The target is ribosome-binding factor A from Gammaproteobacteria: MAQGIDRPRRVGHLIQRQLAEILREELRDEIPGLVSITGVDMSRDLRHATTYVSLIGGNNDGKALIDVLKEHRHSLRSALSRSLNLRFTPEIHFRYDKTIEHGVRLSNLITEANAMRPNDDVDDGA

The starting binder is a nanobody: QVQLQESGGGLVQAGGSLRLSCAASGNIDDIDIMGWYRQAPGKEREFVAAIDWGGRAEYADSVKGRFTISRDNAKNTVYLQMNSLKPEDTAVYYCASDDFIYWGQGTQVTVSS

The two are predicted to dock like this:
């Protein structure tokens, strides 16, 4: 029964939360826009965290974002270790999330479907 | 399990102003960045503005200087103050979380000349 959540998924969620705060607090002046952490995939052995990021706003491409994150990888790992008090802090790998355009397009299609509203029956007063 | 509710849209004359609101509810404790997106008829949905928990904002070039995004973290509400509106601002405006899983239903903004 309680097997819908396993340890890598729980650790990934914790990392996602803490890295978002760490990036905002420690790298805000070096990041060219707003950085969204869209997901963290943990390896089964908990030694590797693949962190998916995207950039909201600005004209900058994902290369600049990834370069900044790579330059600070070790300091980010150290901050994460202090924040989470983990016995073993995973190696952090950054990937730019190129599915943002797909997610926005898909949500547009869902929004159009939901816009078929029952309140077209607003004329029931008529 | 996050719900986003937009309000504040309507019809306004060019040069006018509107203020949009987006109230977030549900399991919102991990939502850091909230954004506004808009879709005009026949066009792709496009970025307008976003704001993080700490109040840092980003804007599309087309709205810089005219629109201001702000947030009230105690109310879990994000606002978009739209000034000096132009007919090209006419669109449905959507509020979204930064993982793009949660979207509001949209609010229509129509700017007449």
């Amino acid at each position: 029964m309680a097997q819908g959540i396993d340890r890598p998924r729980r650790v990934g969620h914790l990392i996602q939360r803490q890295l978002a705060e760490i990036l905002r607090e420690e790298l805000r002046d070096e990041i060219p826009g707003l950085v969204s952490i869209t997901g963290v995939d943990m390896s089964r052995d908990l030694r590797h965290a693949t962190t998916y990021v995207s950039l909201i706003g600005g004209n900058n491409d994902g290369k600049a974002l990834i370069d900044v994150l790579k330059e600070h990888r070790h300091s980010l790992r150290s901050a994460l270790s202090r924040s989470l008090n983990l016995r073993f802090t995973p190696e952090i790998h950054f990937r730019y999330d190129k599915t943002i355009e797909h997610g926005v397009r898909l949500s547009n299609l869902i929004t159009e479907a939901n816009a078929m509203r029952p309140n077209d029956d607003v004329d029931d007063g008529a | 399990q996050v719900q986003l509710q937009e309000s504040g849209g309507g019809l306004v004359q060019a040069g006018g102003s509107l203020r949009l609101s987006c109230a977030a509810s549900g399991n919102i404790d991990d939502i850091d960045i909230m954004g506004w997106y808009r879709q005009a008829p026949g066009k792709e949905r496009e970025f307008v503005a976003a704001i993080d928990w700490g109040g840092r904002a980003e804007y599309a070039d087309s709205v810089k200087g005219r629109f201001t995004i702000s947030r009230d973290n105690a109310k879990n509400t994000v606002y978009l103050q739209m000034n000096s509106l132009k007919p090209e601002d006419t669109a449905v405006y959507y509020c979204a979380s930064d993982d793009f899983i949660y979207w509001g239903q949209g609010t229509q903004v129509t700017v007449s000349s």

The site centres on the target strands carrying Leu34 to Thr38 and Ser54 to Ile56. Flanking helices present a largely basic surface (His13, Arg17, Arg24, Arg28) and a hydrophobic one (Ile100, Val104). Residues are numbered sequentially along each chain, not by an antibody scheme. Every structure and every effect on binding described here comes from computation, not experiment.

## Design 1: D30I

In the D30I variant, predicted recognition of the target is essentially intact. Binder Asp30 hydrogen-bonds to target His13 and forms a salt bridge with Arg17, whereas isoleucine finds no steady partner. These polar contacts appear dispensable, and the starting design remains the running best.

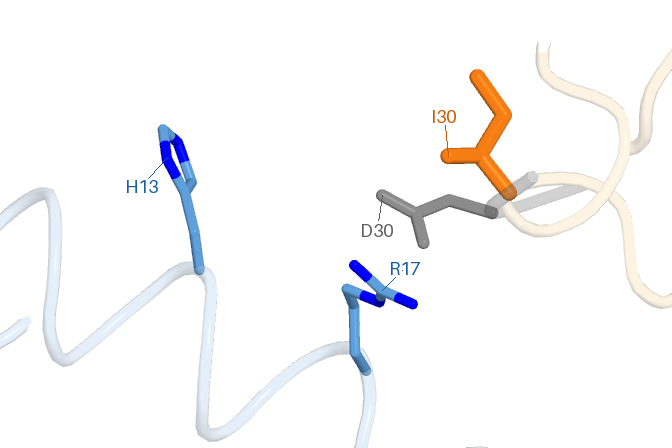
D30I beside target His13 and Arg17, with the old side chain gray, the new one orange and target residues blue. Each close-up shows one of several predicted models, with close polar atoms joined by dashes; the text follows the consensus of the predictions, so the two can differ.

## Design 2: F100N

With F100N applied, predicted binding is greatly reduced. Binder Phe100 rests against target Ile100 and Val104, and the asparagine variant cannot be placed reliably. An amide may suit this hydrophobic patch poorly, but no dependable contacts show why it fails.

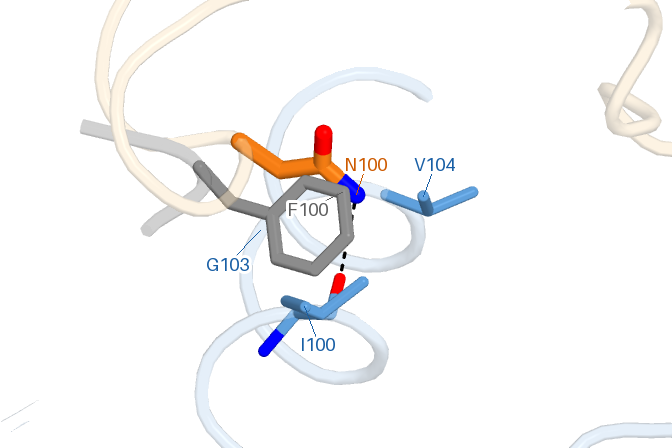
F100N beside target Ile100, Gly103 and Val104.

## Design 3: W53L and D99A

Carrying W53L and D99A, the binder is expected to bind more readily. Its Leu53 settles against target Arg24, which tryptophan only grazes. Its Ala99 lightly touches target Ile56, Thr99 and Ile100, where aspartate has no steady contact. Removing a charge near hydrophobic residues may help, though neither change is tested alone. Both are carried forward.

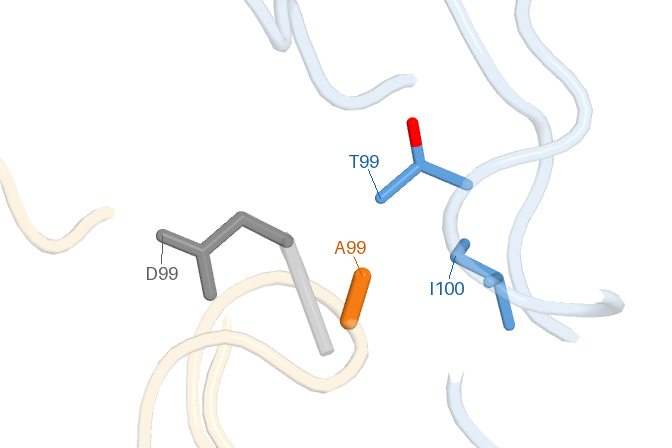
D99A beside target Thr99 and Ile100.

## Design 4: D52A, G54F, E58I and A99L

The set D52A, G54F, E58I and A99L is predicted to underperform the running best by far. Binder Ile58 loses glutamate's contact with target Gly57, Leu53 leaves target Arg24, and Arg56 loses two hydrogen bonds to the target backbone. Binder Asp32 also nears the like charge of target Glu21. New contacts from Ala52, Phe54 and Leu99, to target Leu34, Glu21 and Thr38 respectively, apparently cannot compensate.

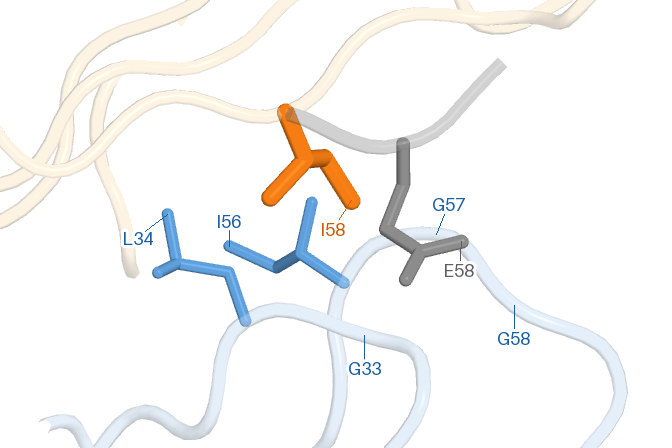
E58I beside target Gly33, Leu34, Ile56 and Gly57.

## Design 5: G54D

In the G54D variant, modelled recognition is poorer. Binder Asp54 forms a salt bridge with target Arg24, which glycine only brushes, so the contacts do not explain the loss.

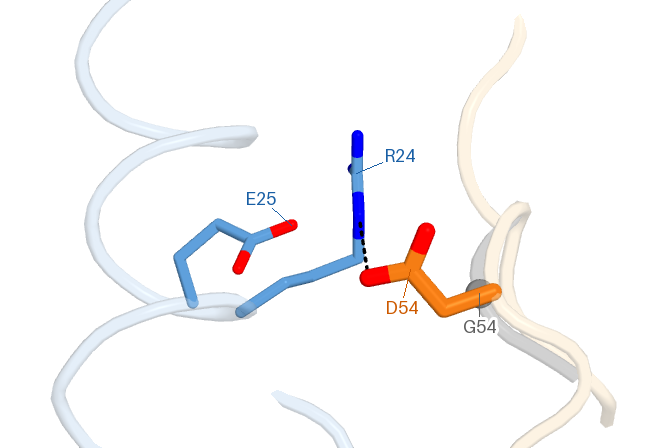
G54D beside target Arg24 and Glu25.

## Design 6: I51T and L53G

With I51T and L53G applied, computed binding is reduced. Binder position 51 only skims target Leu34 with either side chain, while Gly53 gives up leucine's packing against target Arg24. That lost packing is a plausible cause, though it is not isolated.

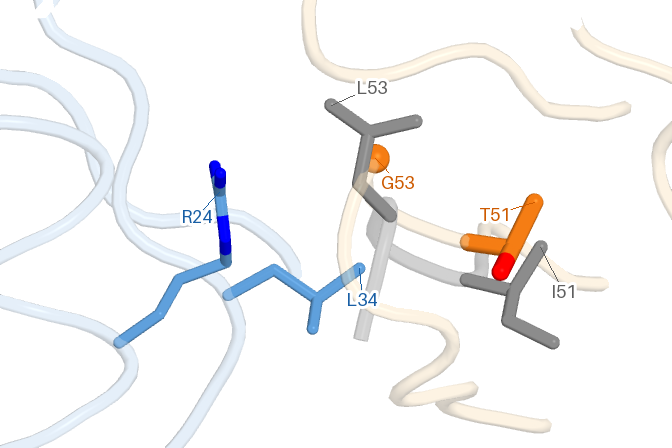
L53G and I51T beside target Arg24 and Leu34.

## Design 7: I33T

Carrying I33T, the binder is expected to bind far less readily. Its Ile33 spans target Leu34, Ser36 and Ile56, whereas threonine retains only Ile56. A smaller, more polar side chain probably covers this largely hydrophobic strand surface poorly.

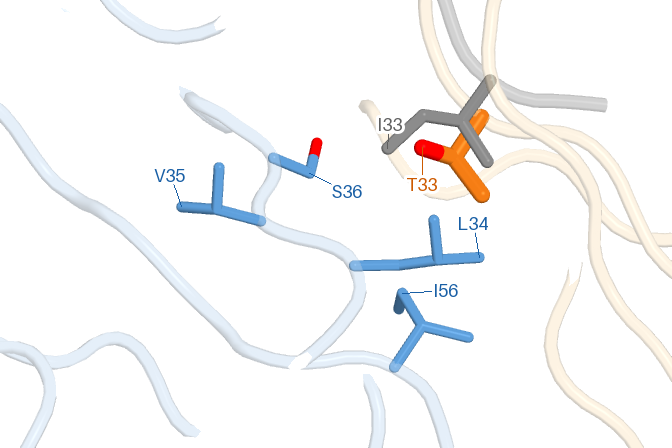
I33T beside target Leu34, Val35, Ser36 and Ile56.

## Design 8: I33F and F100I

The pair I33F and F100I falls far below the running best in predicted binding. Beforehand, binder Ile33 lies on the target strands and Phe100 against target Gly103. Afterwards no reliable arrangement emerges, so the contacts cannot assign the loss to either change.

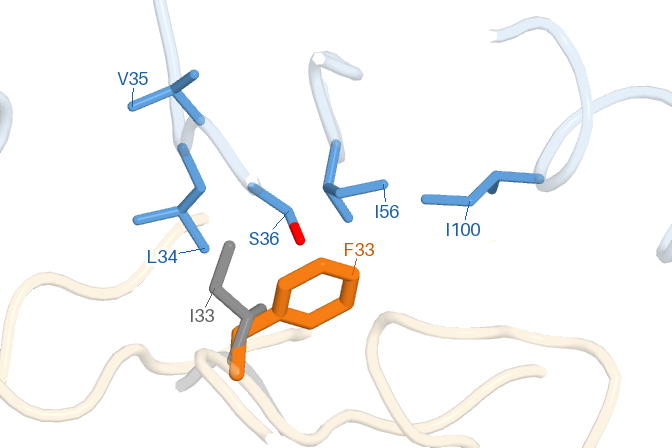
I33F beside target Leu34, Ser36, Ile56 and Ile100.

## Design 9: D30I, I33V, G54D and D98N

In the variant with D30I, I33V, G54D and D98N, predicted recognition is better. Binder Val33 keeps isoleucine's strand contacts, Ile30 lies against target His13 and Gln16, and Asp54 pairs with target Arg24 and Arg28. Binder Asn98 hydrogen-bonds to the backbone of target Ile37, where aspartate only grazes Ser36. Binder Asp32 trades its salt bridge with target Arg24 for hydrogen bonds to Ser36 and the Ile37 backbone.

This network along the strand may underlie the gain, but no single change can be credited. All four are carried forward, including two that bring no benefit alone.

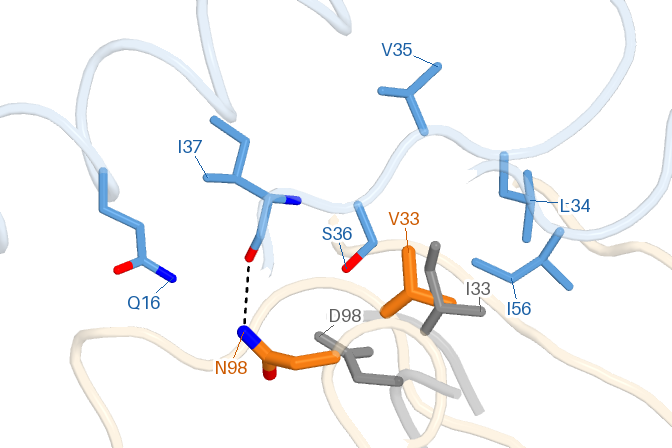
I33V and D98N beside target Leu34, Ser36, Ile37 and Ile56.

## Design 10: V33T and A99L

With V33T and A99L applied, modelled binding is roughly maintained. The binder shifts, and its Thr33 loses most of valine's strand contact. Its Leu99 spreads over target Ser36, Ser54, Leu55, Ile56 and Ile100, in place of alanine's backbone hydrogen bond to Ser36. Gain and loss may cancel, and neither change is kept.

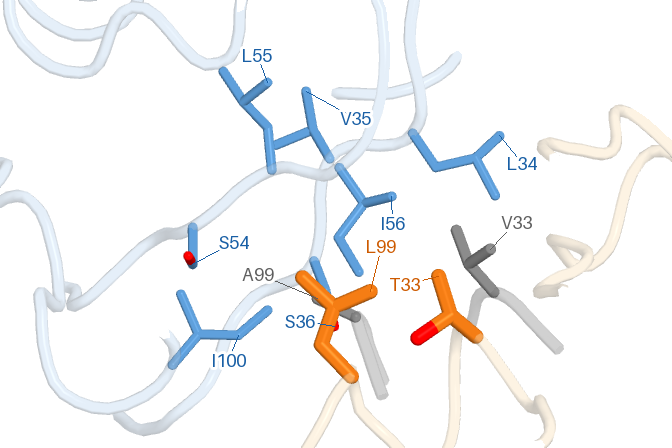
A99L and V33T beside target Leu34 to Ser36, Ser54 to Ile56, and Ile100.

## Design 11: I30P

Carrying I30P, the binder is expected to bind less readily. Proline loses isoleucine's contacts with target His13 and Gln16, and binder Asp32 abandons target Ser36 and Ile37 for Arg24. The rigid ring may reshape the CDR1 loop.

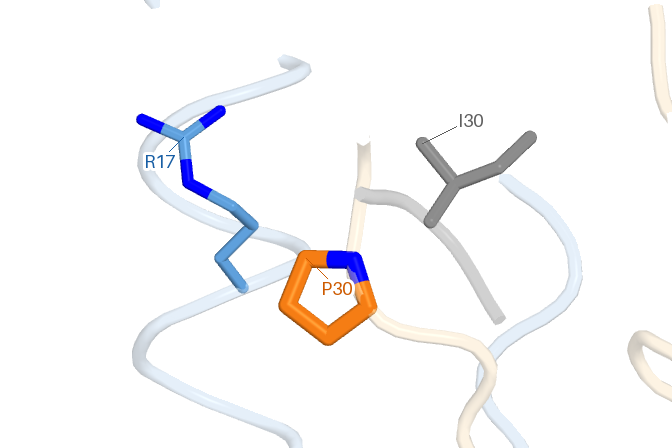
I30P near target Arg17, with the old binder laid onto the new pose.

## Design 12: I30V

The change I30V roughly matches the running best in predicted binding. Valine reaches the same target residues, His13 and Gln16, suggesting that the extra carbon matters little. The binder keeps Ile30.

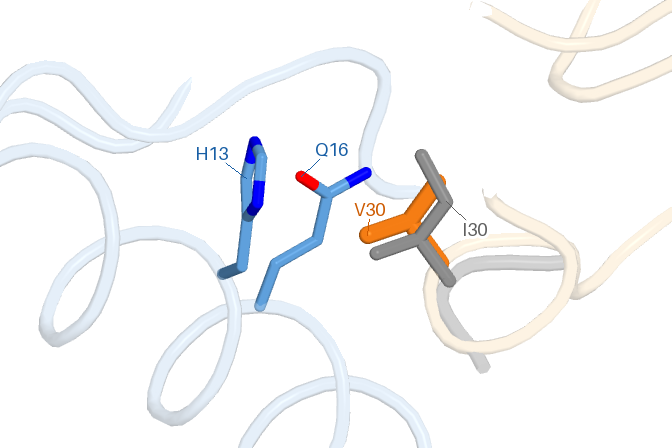
I30V beside target His13 and Gln16.

## Design 13: F100G

In the F100G variant, computed recognition is better, and the change is carried forward. Binder Phe100 now leans on target Ile56 and Ile100, whereas glycine scarcely reaches the latter, and binder Ala99 loses its backbone hydrogen bond to target Ser36. These losses do not explain the gain. Glycine may let CDR3 relax in a way asparagine cannot, although F100N is tested in a different background.

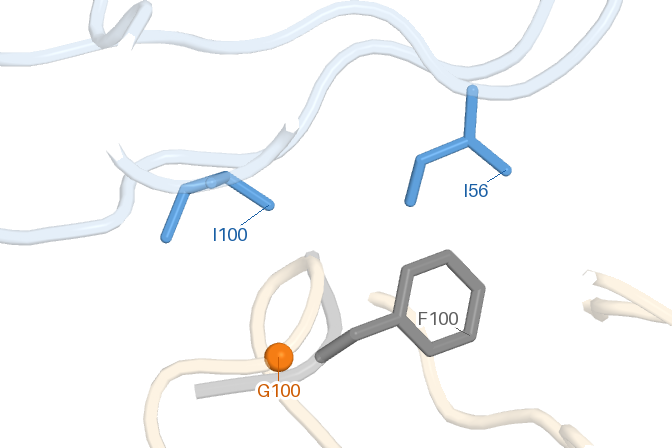
F100G beside target Ile56 and Ile100.

## Design 14: V33P

With V33P applied, predicted binding is sharply reduced. Proline still contacts target Leu34, Ser36 and Ile56, but binder Asp32 again exchanges its strand hydrogen bonds for target Arg24. Position 33 probably has to support the loop's shape as well as fill space.

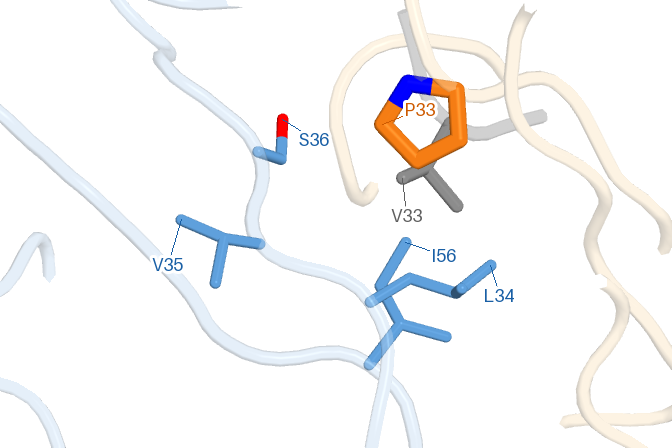
V33P beside target Leu34, Val35, Ser36 and Ile56.

## Design 15: V33F

Carrying V33F, the binder is expected to bind far less readily. The ring contacts target Val35 instead of Leu34, while binder Ile30 leaves target His13 and Gln16, and binder Asn98 loses its bond to target Ile37. The added bulk seems to push neighbouring contacts apart.

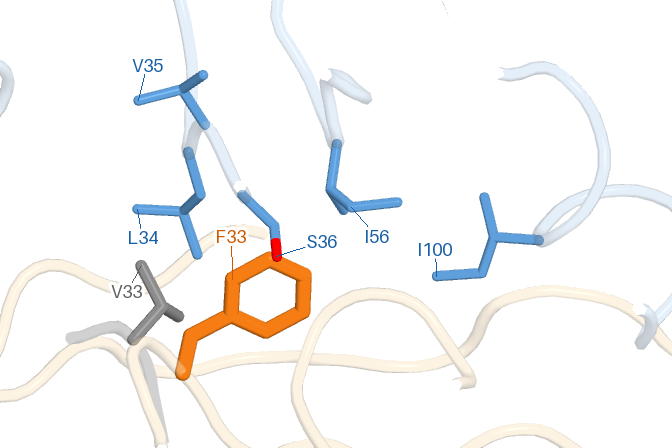
V33F beside target Leu34, Val35, Ser36 and Ile56.

## Design 16: E58M and N98K

The pair E58M and N98K is predicted to underperform the running best by a wide margin. Binder Met58 keeps target Leu34 and Gly57 but loses Gly33. Binder Lys98 retains the bond to target Ile37 and adds contact with Thr38. Such modest differences leave the large loss unexplained.

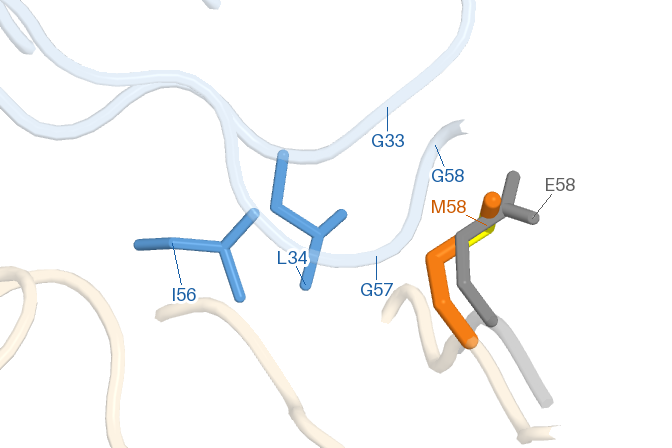
E58M beside target Gly33, Leu34, Ile56 and Gly57.

## Design 17: D32G, A50G, R56P and N98D

In the variant with D32G, A50G, R56P and N98D, modelled recognition is far poorer. Binder Gly32 cannot make aspartate's hydrogen bonds, and Asp98 bonds to target Ser36 instead of Ile37. Binder Gly50 loses a faint contact with target Ile56, while Pro56 rests against target Arg28. Losing both bonds to the Ile37 backbone may outweigh removing a like charge near Arg28.

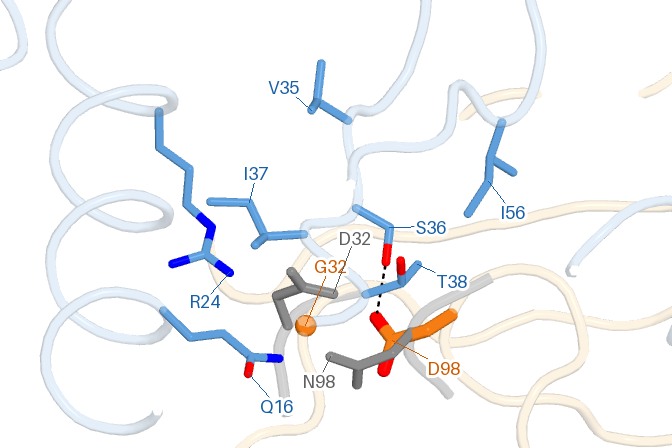
N98D and D32G beside target Arg24, Ser36, Ile37 and Thr38.

## What the target favors

The overall best is design 13, which carries D30I, I33V, W53L, G54D, D98N, D99A and F100G and is predicted to bind far better than the start: QVQLQESGGGLVQAGGSLRLSCAASGNIDIIDVMGWYRQAPGKEREFVAAIDLDGRAEYADSVKGRFTISRDNAKNTVYLQMNSLKPEDTAVYYCASNAGIYWGQGTQVTVSS

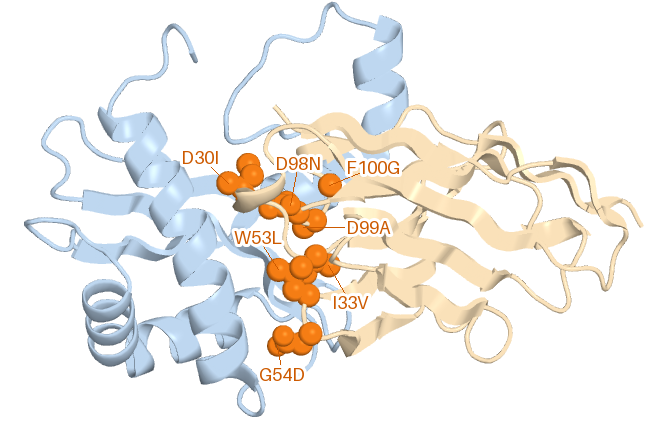
The final complex, with the target pale blue, the binder pale orange and side chains that differ from the start as orange spheres.

The predictions favor a compact, branched hydrophobic residue, valine or isoleucine, at binder position 33, over target Leu34, Ser36 and Ile56. Beside it they favor hydrogen bonds to the target strand, from binder Asp32 to Ser36 and from both Asp32 and Asn98 to the Ile37 backbone.

Around this core, binder position 30 accepts isoleucine or valine, Leu53 rests on target Arg24, and Glu58 covers target Gly33, Leu34 and Gly57. Both replacements of Glu58 fare badly, though always alongside other changes. Small, uncharged residues serve at binder positions 99 and 100, and binder Asp54 appears in an improved design only in combination.

The predictions disfavor proline at binder positions 30 and 33, an aromatic ring or an uncompensated threonine at 33, and, in the starting background, asparagine at 100. Despite the target's basic flank, an added salt bridge does not by itself ensure better predicted binding.